# Shaping a minibinder against a Bacillota dehydratase

A phenylalanine projects from a strand of the target, a 3-hydroxyacyl-[acyl-carrier-protein] dehydratase from Bacillota. The 63-residue starting minibinder rests against this ring, pairs its first strand with the target's backbone, and lays its second helix across a nearby helix and loop. All structures and binding effects described here are computed, not measured.

Target sequence: MMQREEILSVLSHRYPFLFVDKIKEICYMESVIGYKNVTGNEPWVIGHFPEKAIFPGVLLIETAAQICGFIFYDQQKKNVLSNSYLSNVKNFKFLKLIRPGDQLEVRGQFITKAFNFADIKCEVYVDQQKVAEGSLRYYFENIPNEQEVNQ

Starting binder: SIIYYLMNLLLPVLQGKGSIDIDFYPDGSVTLIIRTEKGTRREDFKDKESAMKFLIEISKKLN

Backbone model:
Amino acid sequence: MMQREEILSVLSHRYPFLFVDKIKEICYMESVIGYKNVTGNEPWVIGHFPEKAIFPGVLLIETAAQICGFIFYDQQKKNVLSNSYLSNVKNFKFLKLIRPGDQLEVRGQFITKAFNFADIKCEVYVDQQKVAEGSLRYYFENIPNEQEVNQ
Amino acid sequence: SIIYYLMNLLLPVLQGKGSIDIDFYPDGSVTLIIRTEKGTRREDFKDKESAMKFLIEISKKLN
């Protein structure tokens, strides 16, 4: 489990666009599980009346991308993820509405990596029910874990 | 309006009958691709913020 200070050292995102509350576990280049608590006190709620607010799907995708990106975090090296970018969202489906009070459990699973691109399968759960799923492709400005072959 | 048109495209996806792709380009532009039983639609935005604002506004109207 990652502490808040480590999450902030790994991601460059800050309020109001930091959507990672907790990282439960990381299996480097394999899988990740993380959480976002959806509350009624967040900036996106402005313009919704509180009892009718629905968490926007685009913010769900961003939440999933920030959490799933931790697959590329090596706890031994303590690298950063600021040189990685979401380049594509593929076949993303919204299966159930998300409301304030829900805790999102985002589960990322590594698919493949080639050159500067990597693909992750993403599933999102609330109360053990799948609420969304899709695939995420990341682009890296520098190749992660690339060795020193140019020396 | 354009919003009603796009809501009709998004309703099947929000009901589990379709999917969304998003492509982020180096110049900062964004393409949204919506797939439903009725077909595939492409919406282009000059930046991520414009795309996000659009999707947030559609989400509000689906309340």

Each mutant is compared with the parent sequence, the best design so far. Residues belong to the binder unless assigned to the target.

## 1. V13I and G18Q

V13 and G18 only graze target F94 and K93, respectively. Does V13I with G18Q gain or lose affinity?

It loses predicted affinity, and the parent stays. No reliable bound structure emerges to explain why.

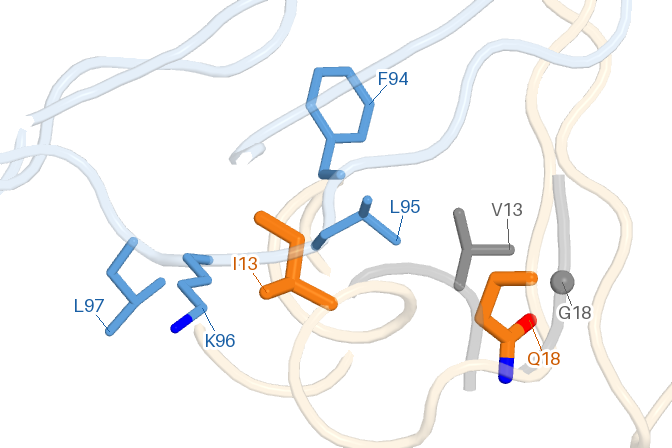
G18Q and V13I near target F94, L95, K96 and L97, with old side chains gray, new ones orange and target residues blue. These views use one predicted model apiece and draw its polar contacts as dashes; the text follows the consensus of the predictions, so the two can differ.

## 2. S19Y, F24R, L55Q and N63Y

S19 hydrogen-bonds to target N91, F24 lies against target L86 and S87, L55 meets target V58, and N63 bonds to target H48 and K52. Are S19Y, F24R, L55Q and N63Y favourable together?

No, they are predicted to be highly unfavourable and are dropped. The mutant cannot be placed with confidence, perhaps because so much of the interface changes at once.

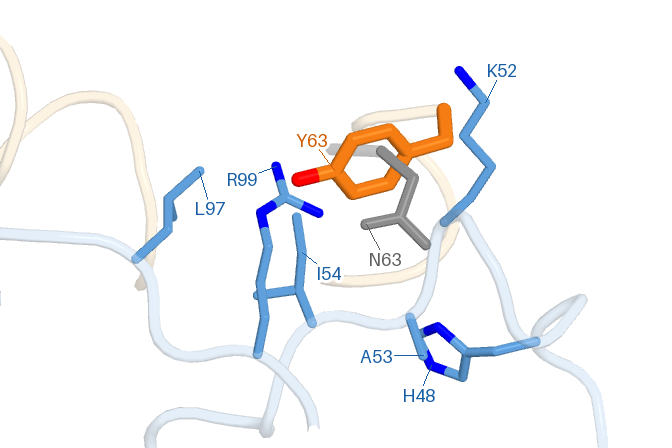
N63Y, laid onto the parent's pose, near target H48, K52 and I54.

## 3. L14D and I22E

L14 touches target F94, while I22 pairs with and leans on target V89. Should L14D with I22E go forward?

No, the pair undermines predicted binding and leaves the binder's placement uncertain. Aspartate is plausibly a poor partner for the aromatic ring, though neither substitution is isolated.

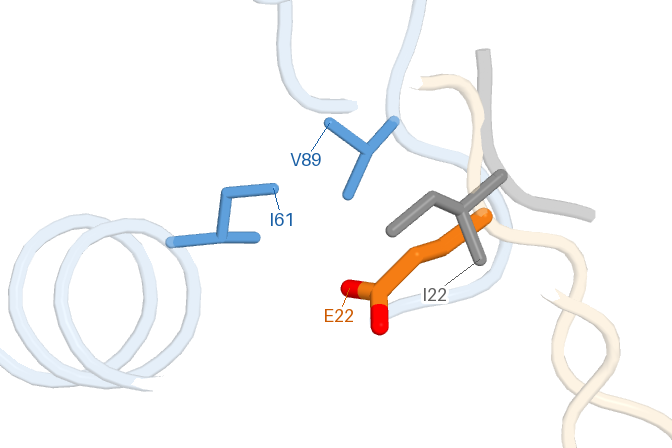
I22E beside target I61 and V89.

## 4. S59E and N63Q

S59, in the second helix, touches target P56; terminal N63 bonds to target H48 and K52. Do S59E and N63Q improve or spoil binding?

They greatly improve predicted binding, making this the parent sequence. E59 keeps the proline contact and hydrogen-bonds to the backbone of target G57 and V58, while Q63 bonds to that of target I54. Target G57 and V58 begin a helix, where free amide groups probably welcome a carboxylate. Both substitutions may contribute.

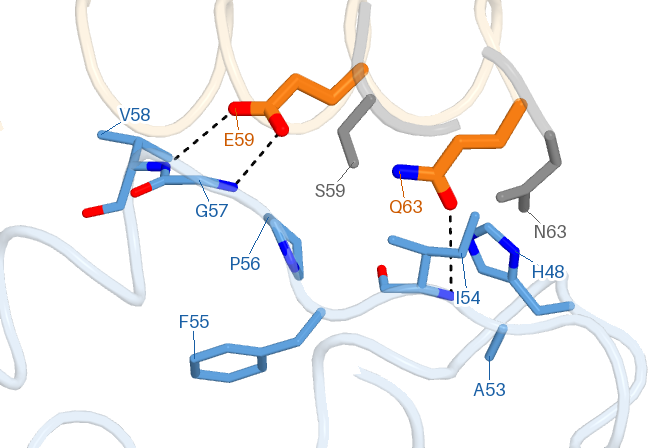
N63Q and S59E with target H48, I54, P56, G57 and V58.

## 5. L11F and Q63N

L11 has no lasting target contact, and Q63 bonds to the backbone of target I54. Should we expect L11F with Q63N to boost binding?

No, expect a steep decline; the parent stays. F11 makes no lasting contact either, and N63 loses the bond. Asparagine is probably too short, although F11 could also disturb the fold.

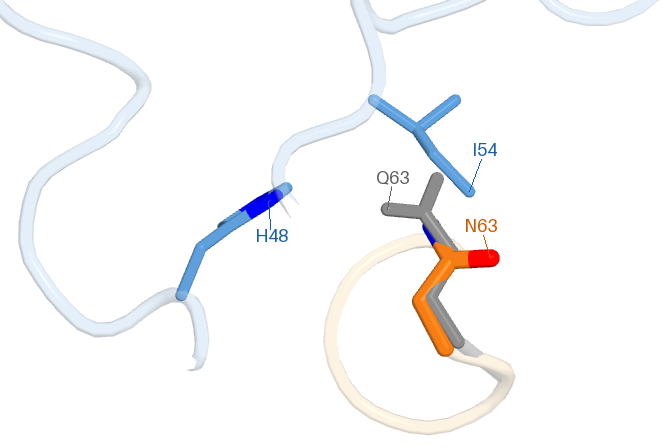
Q63N beside target H48 and I54.

## 6. V13T, L14S, D23S and E59D

V13 and L14 cover target F94, D23 bonds to target N88, and E59 caps the target helix. Do V13T, L14S, D23S and E59D raise or lower affinity?

They lower predicted affinity and are dropped. S23 keeps its bond, but the binder shifts, T13 and S14 leave the ring, and D59 trades the cap for contact with target H48. Lost nonpolar cover and a shorter acid may both matter.

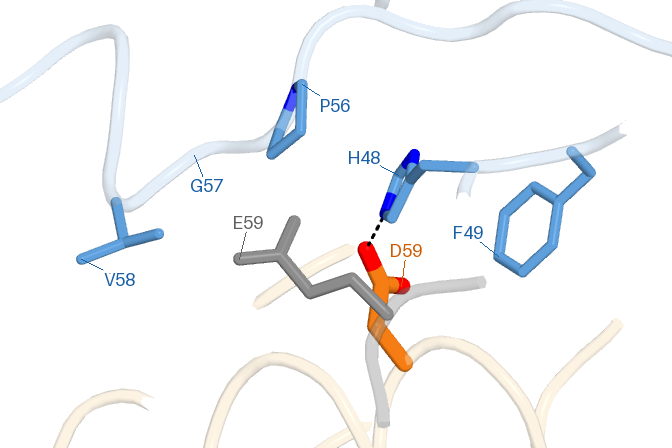
E59D with target H48, P56, G57 and V58.

## 7. Y5T and K60R

Y5 makes no consistent target contact; K60 touches target H48 and bonds to the backbone of target I46. Is Y5T with K60R a favourable change?

Yes, it is predicted to be favourable, and both join the parent sequence. R60 still lies against the histidine but lacks the backbone bond, and T5 adds no contact, so the gain is unexplained.

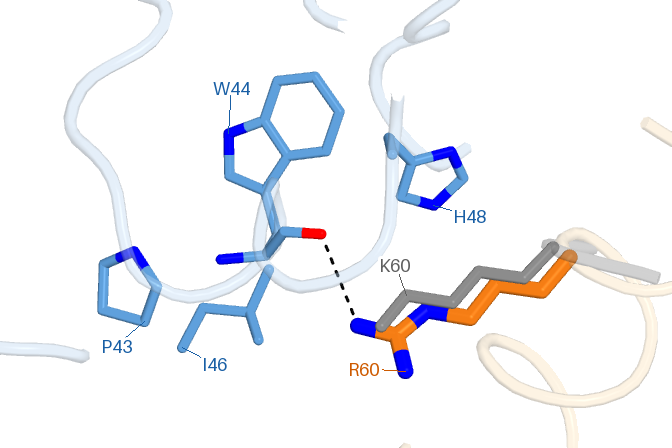
K60R near target I46 and H48.

## 8. G16A and I20R

G16, in a loop, bonds backbone to backbone with target F94. I20 touches that residue and pairs with target N91 and F92. Should G16A and I20R be kept?

No, predicted binding falls sharply, with no dependable bound structure. The loop may need glycine's flexibility, or arginine may fit badly beside the ring.

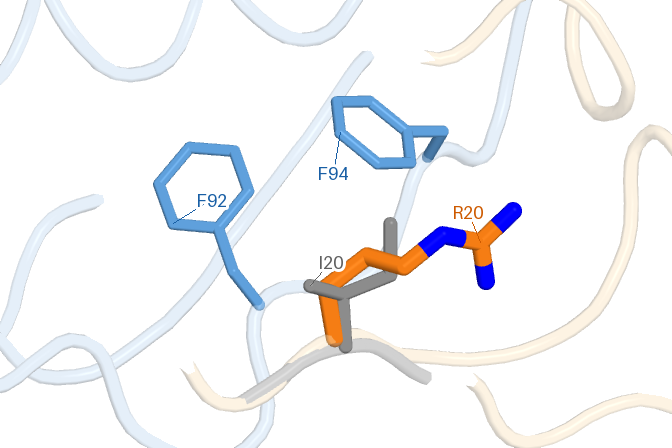
I20R beside target F92 and F94.

## 9. L14I and F24V

L14 rests on target F94, and F24, in the first strand, on target L86 and S87. Do L14I and F24V help or spoil binding?

They spoil modelled binding badly and are dropped. I14 merely brushes the ring, V24 keeps its backbone pairing but loses target L86, and Q63 loses its bond to target I54. Shape and reach seem to matter beyond hydrophobicity.

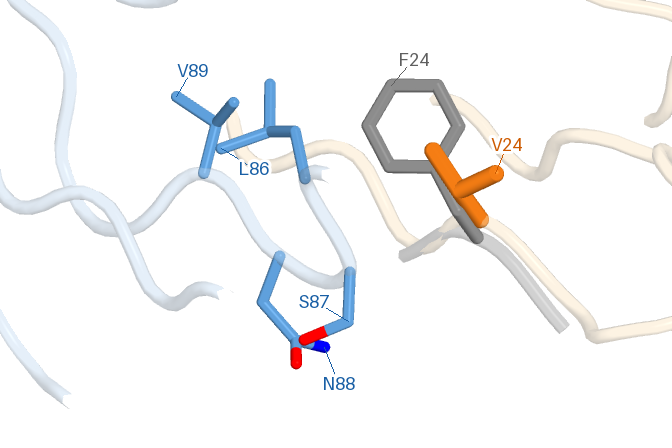
F24V with target L86, S87, N88 and V89.

## 10. L14T and I56K

L14 contacts target F94, and I56 sits on target P56, V58 and L59. Is a boost likely from L14T with I56K?

No, a large decline is expected, so the parent stays. T14 only skims the ring, K56 leaves its nonpolar patch, and Q63 loses its hydrogen bonds. New contacts with target H48 and F49 apparently cannot compensate.

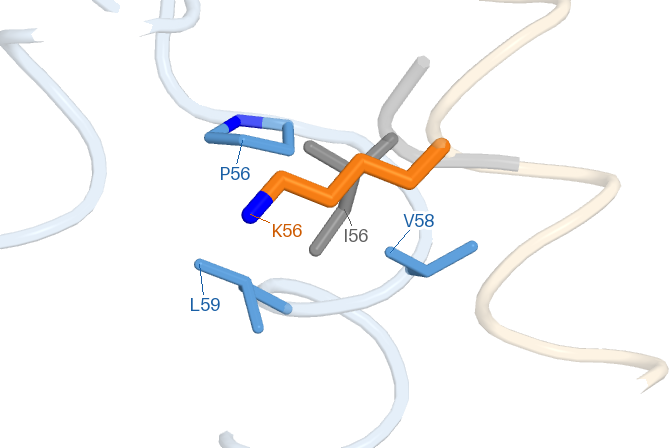
I56K beside target P56, V58 and L59.

## 11. I20V, F24I, M52E and E59S

I20 and F24 line the paired strand, M52 meets target V58, and E59 caps the target helix. Is affinity gained or lost with I20V, F24I, M52E and E59S?

Much predicted affinity is lost, and none is kept. No trustworthy placement emerges; smaller strand residues, a charge against valine and the missing cap are all possible causes.

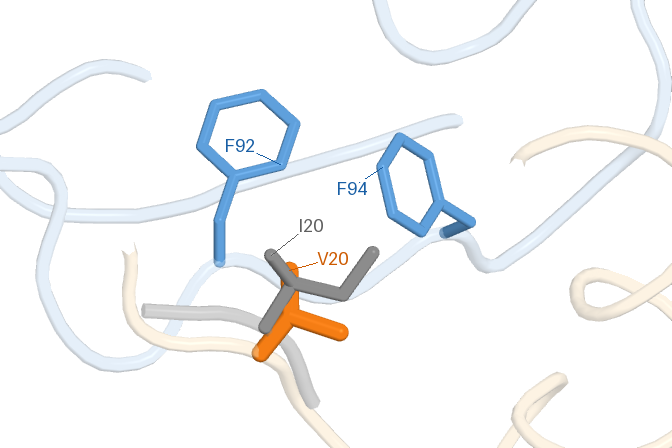
I20V beside target F92 and F94.

## 12. P12L and I56L

P12, in the first helix, has no stable target contact, while I56 covers target P56, V58 and L59. Are P12L and I56L favourable?

Yes, the prediction is favourable, and both enter the parent sequence. Their contacts are unchanged. Removing proline may steady the helix, or L56 may fit the patch better.

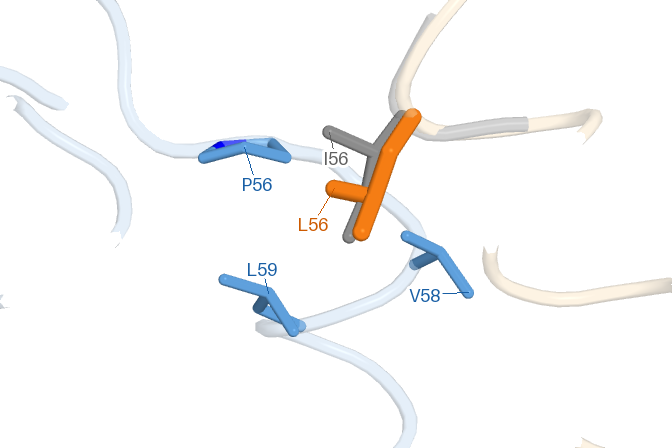
I56L beside target P56, V58 and L59.

## 13. I20L and R60N

I20 pairs with target N91 and F92, and R60 leans on target H48. Should I20L with R60N advance?

No, computed binding weakens. L20 loses the backbone bond to target N91, and N60 swaps packing on the histidine for a hydrogen bond. Either change could be responsible.

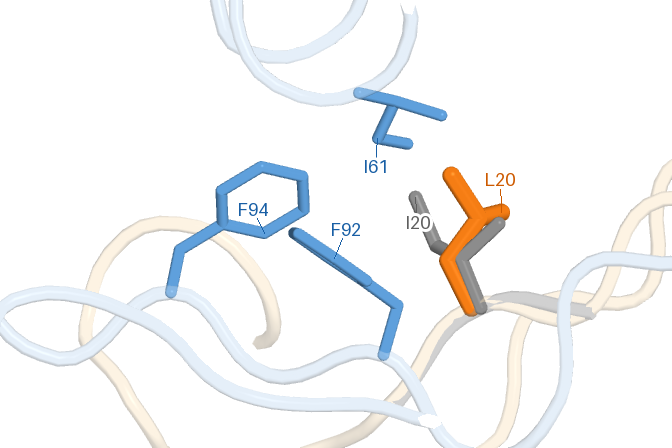
I20L with target I61, F92 and F94.

## 14. K48A and E59S

K48 forms a salt bridge with target E62, and E59 bonds to target G57 and V58. Do K48A and E59S improve or harm binding?

They severely harm predicted binding and are dropped. A48 loses touch with the target, and S59 makes only glancing contacts. At least one of these charged anchors is probably important.

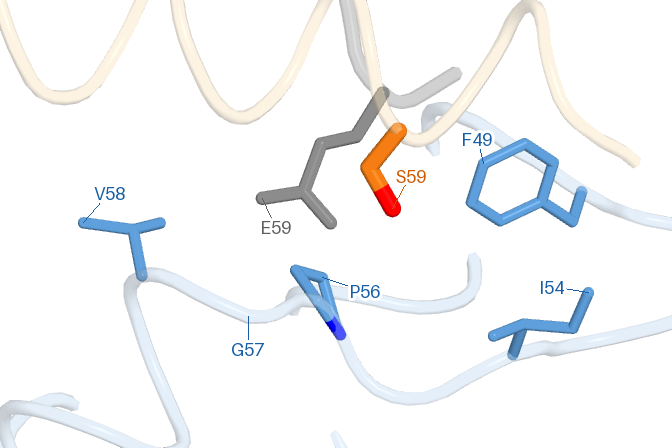
E59S with target I54, P56, G57 and V58.

## 15. I2N, L6V, I22E and L55Q

I2 and L6 lack lasting target contacts, I22 pairs with target V89, and L55 touches target V58. Should we expect a boost from I2N, L6V, I22E and L55Q?

Yes, a boost is predicted, and all four join the parent sequence. Their contacts stay the same, while I20 moves from target F94 to target I61, which offers no clear explanation. The losses in mutants 2 and 3 may therefore stem from the substitutions accompanying L55Q and I22E.

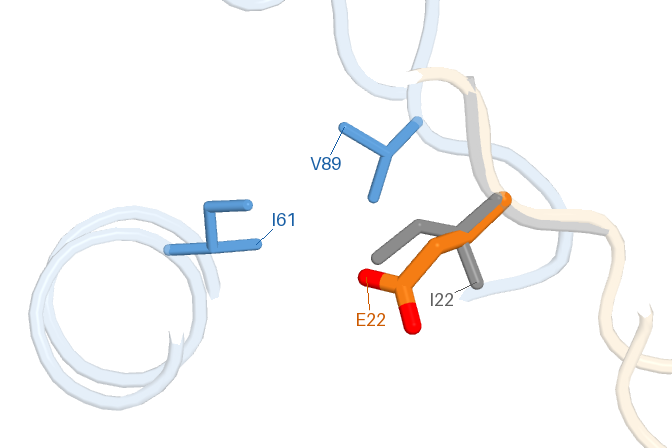
I22E beside target I61 and V89.

## 16. E22I and T40V

E22 pairs with target V89, and T40, in the third strand, has no regular target contact. Does E22I with T40V gain or lose affinity?

Neither; predicted affinity is about the same, and the parent stays. I22 adds contact with target I61 as I20 returns to target F94, possibly an even trade.

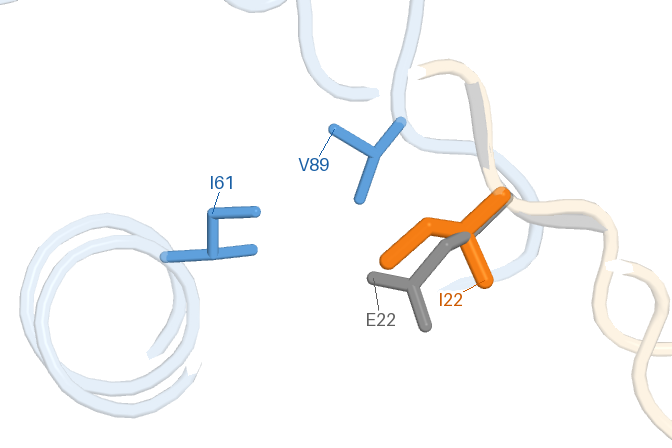
E22I beside target I61 and V89.

## 17. F24Y and E59K

F24 lies against target L86 and S87, and E59 caps the target helix. Is F24Y with E59K favourable?

No, it is predicted to be strongly unfavourable and is dropped. Y24 preserves its contacts, but K59 turns toward target H48 and I54, and R60 and Q63 lose interactions with that histidine. The charge reversal is the likelier cause, since lysine's side chain cannot accept the capping bonds.

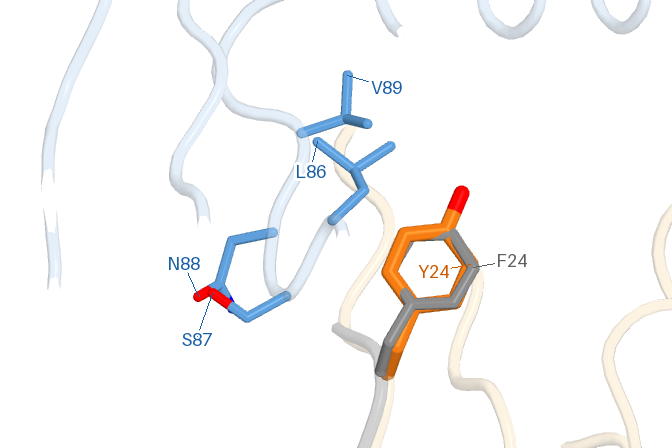
F24Y with target L86, S87, N88 and V89.

## 18. L10M and E22I

L10 has no persistent target contact, and E22 pairs with target V89. Should L10M and E22I go forward?

They are optional: predicted binding hardly changes, so the parent stays. M10 adds no contact, and I22 reaches target I61 while I20 loses it and D21 loses packing on target K90. Backbone pairing seems to matter more than the side chain at position 22.

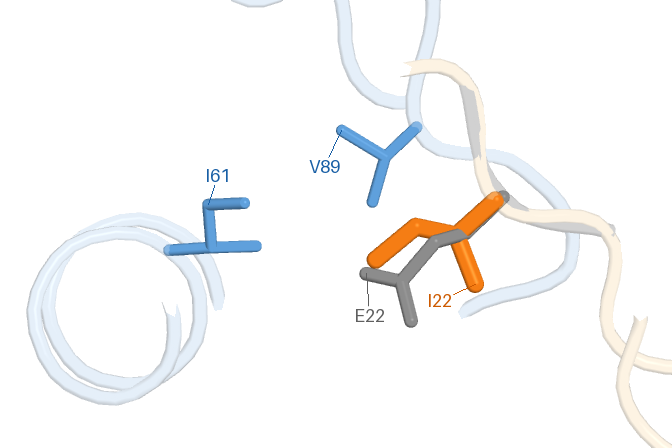
E22I with target I61 and V89.

## What the target wants

Mutant 15 is the best design, with far better predicted binding than the start. It carries I2N, Y5T, L6V, P12L, I22E, L55Q, I56L, S59E, K60R and N63Q.

Final binder: SNIYTVMNLLLLVLQGKGSIDEDFYPDGSVTLIIRTEKGTRREDFKDKESAMKFQLEIERKLQ

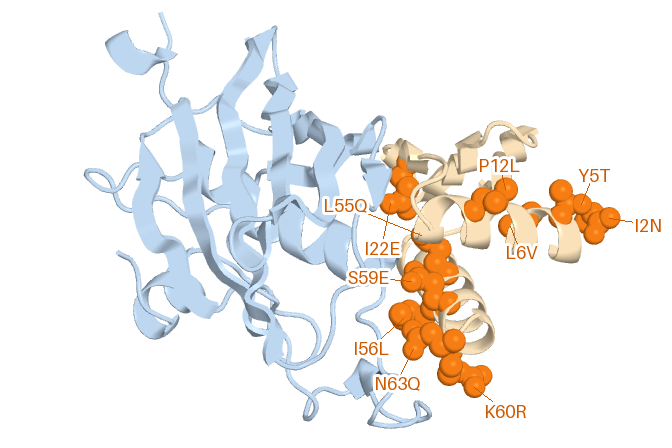
The final complex, with the target pale blue, the binder pale orange and side chains that differ from the start as orange spheres.

The predictions favour a binder strand paired along target S87 to F92, with an aromatic residue at 24, isoleucine at 20, and either glutamate or isoleucine at 22. Beside it, V13 and L14 cover target F94, and G16 bonds to its backbone.

On the second helix, they favour glutamate at 59 to cap target G57 and V58, a nonpolar residue such as leucine at 56, lysine at 48 opposite target E62, and a long basic residue at 60 against target H48. Glutamine at 63 reaches the backbone of target I54.

They disfavour replacing L14, shrinking F24, placing positive charge at 20 or 56, shortening E59 or Q63, and reversing the charge at 59. Because every mutant combines substitutions, each single-position preference remains an inference.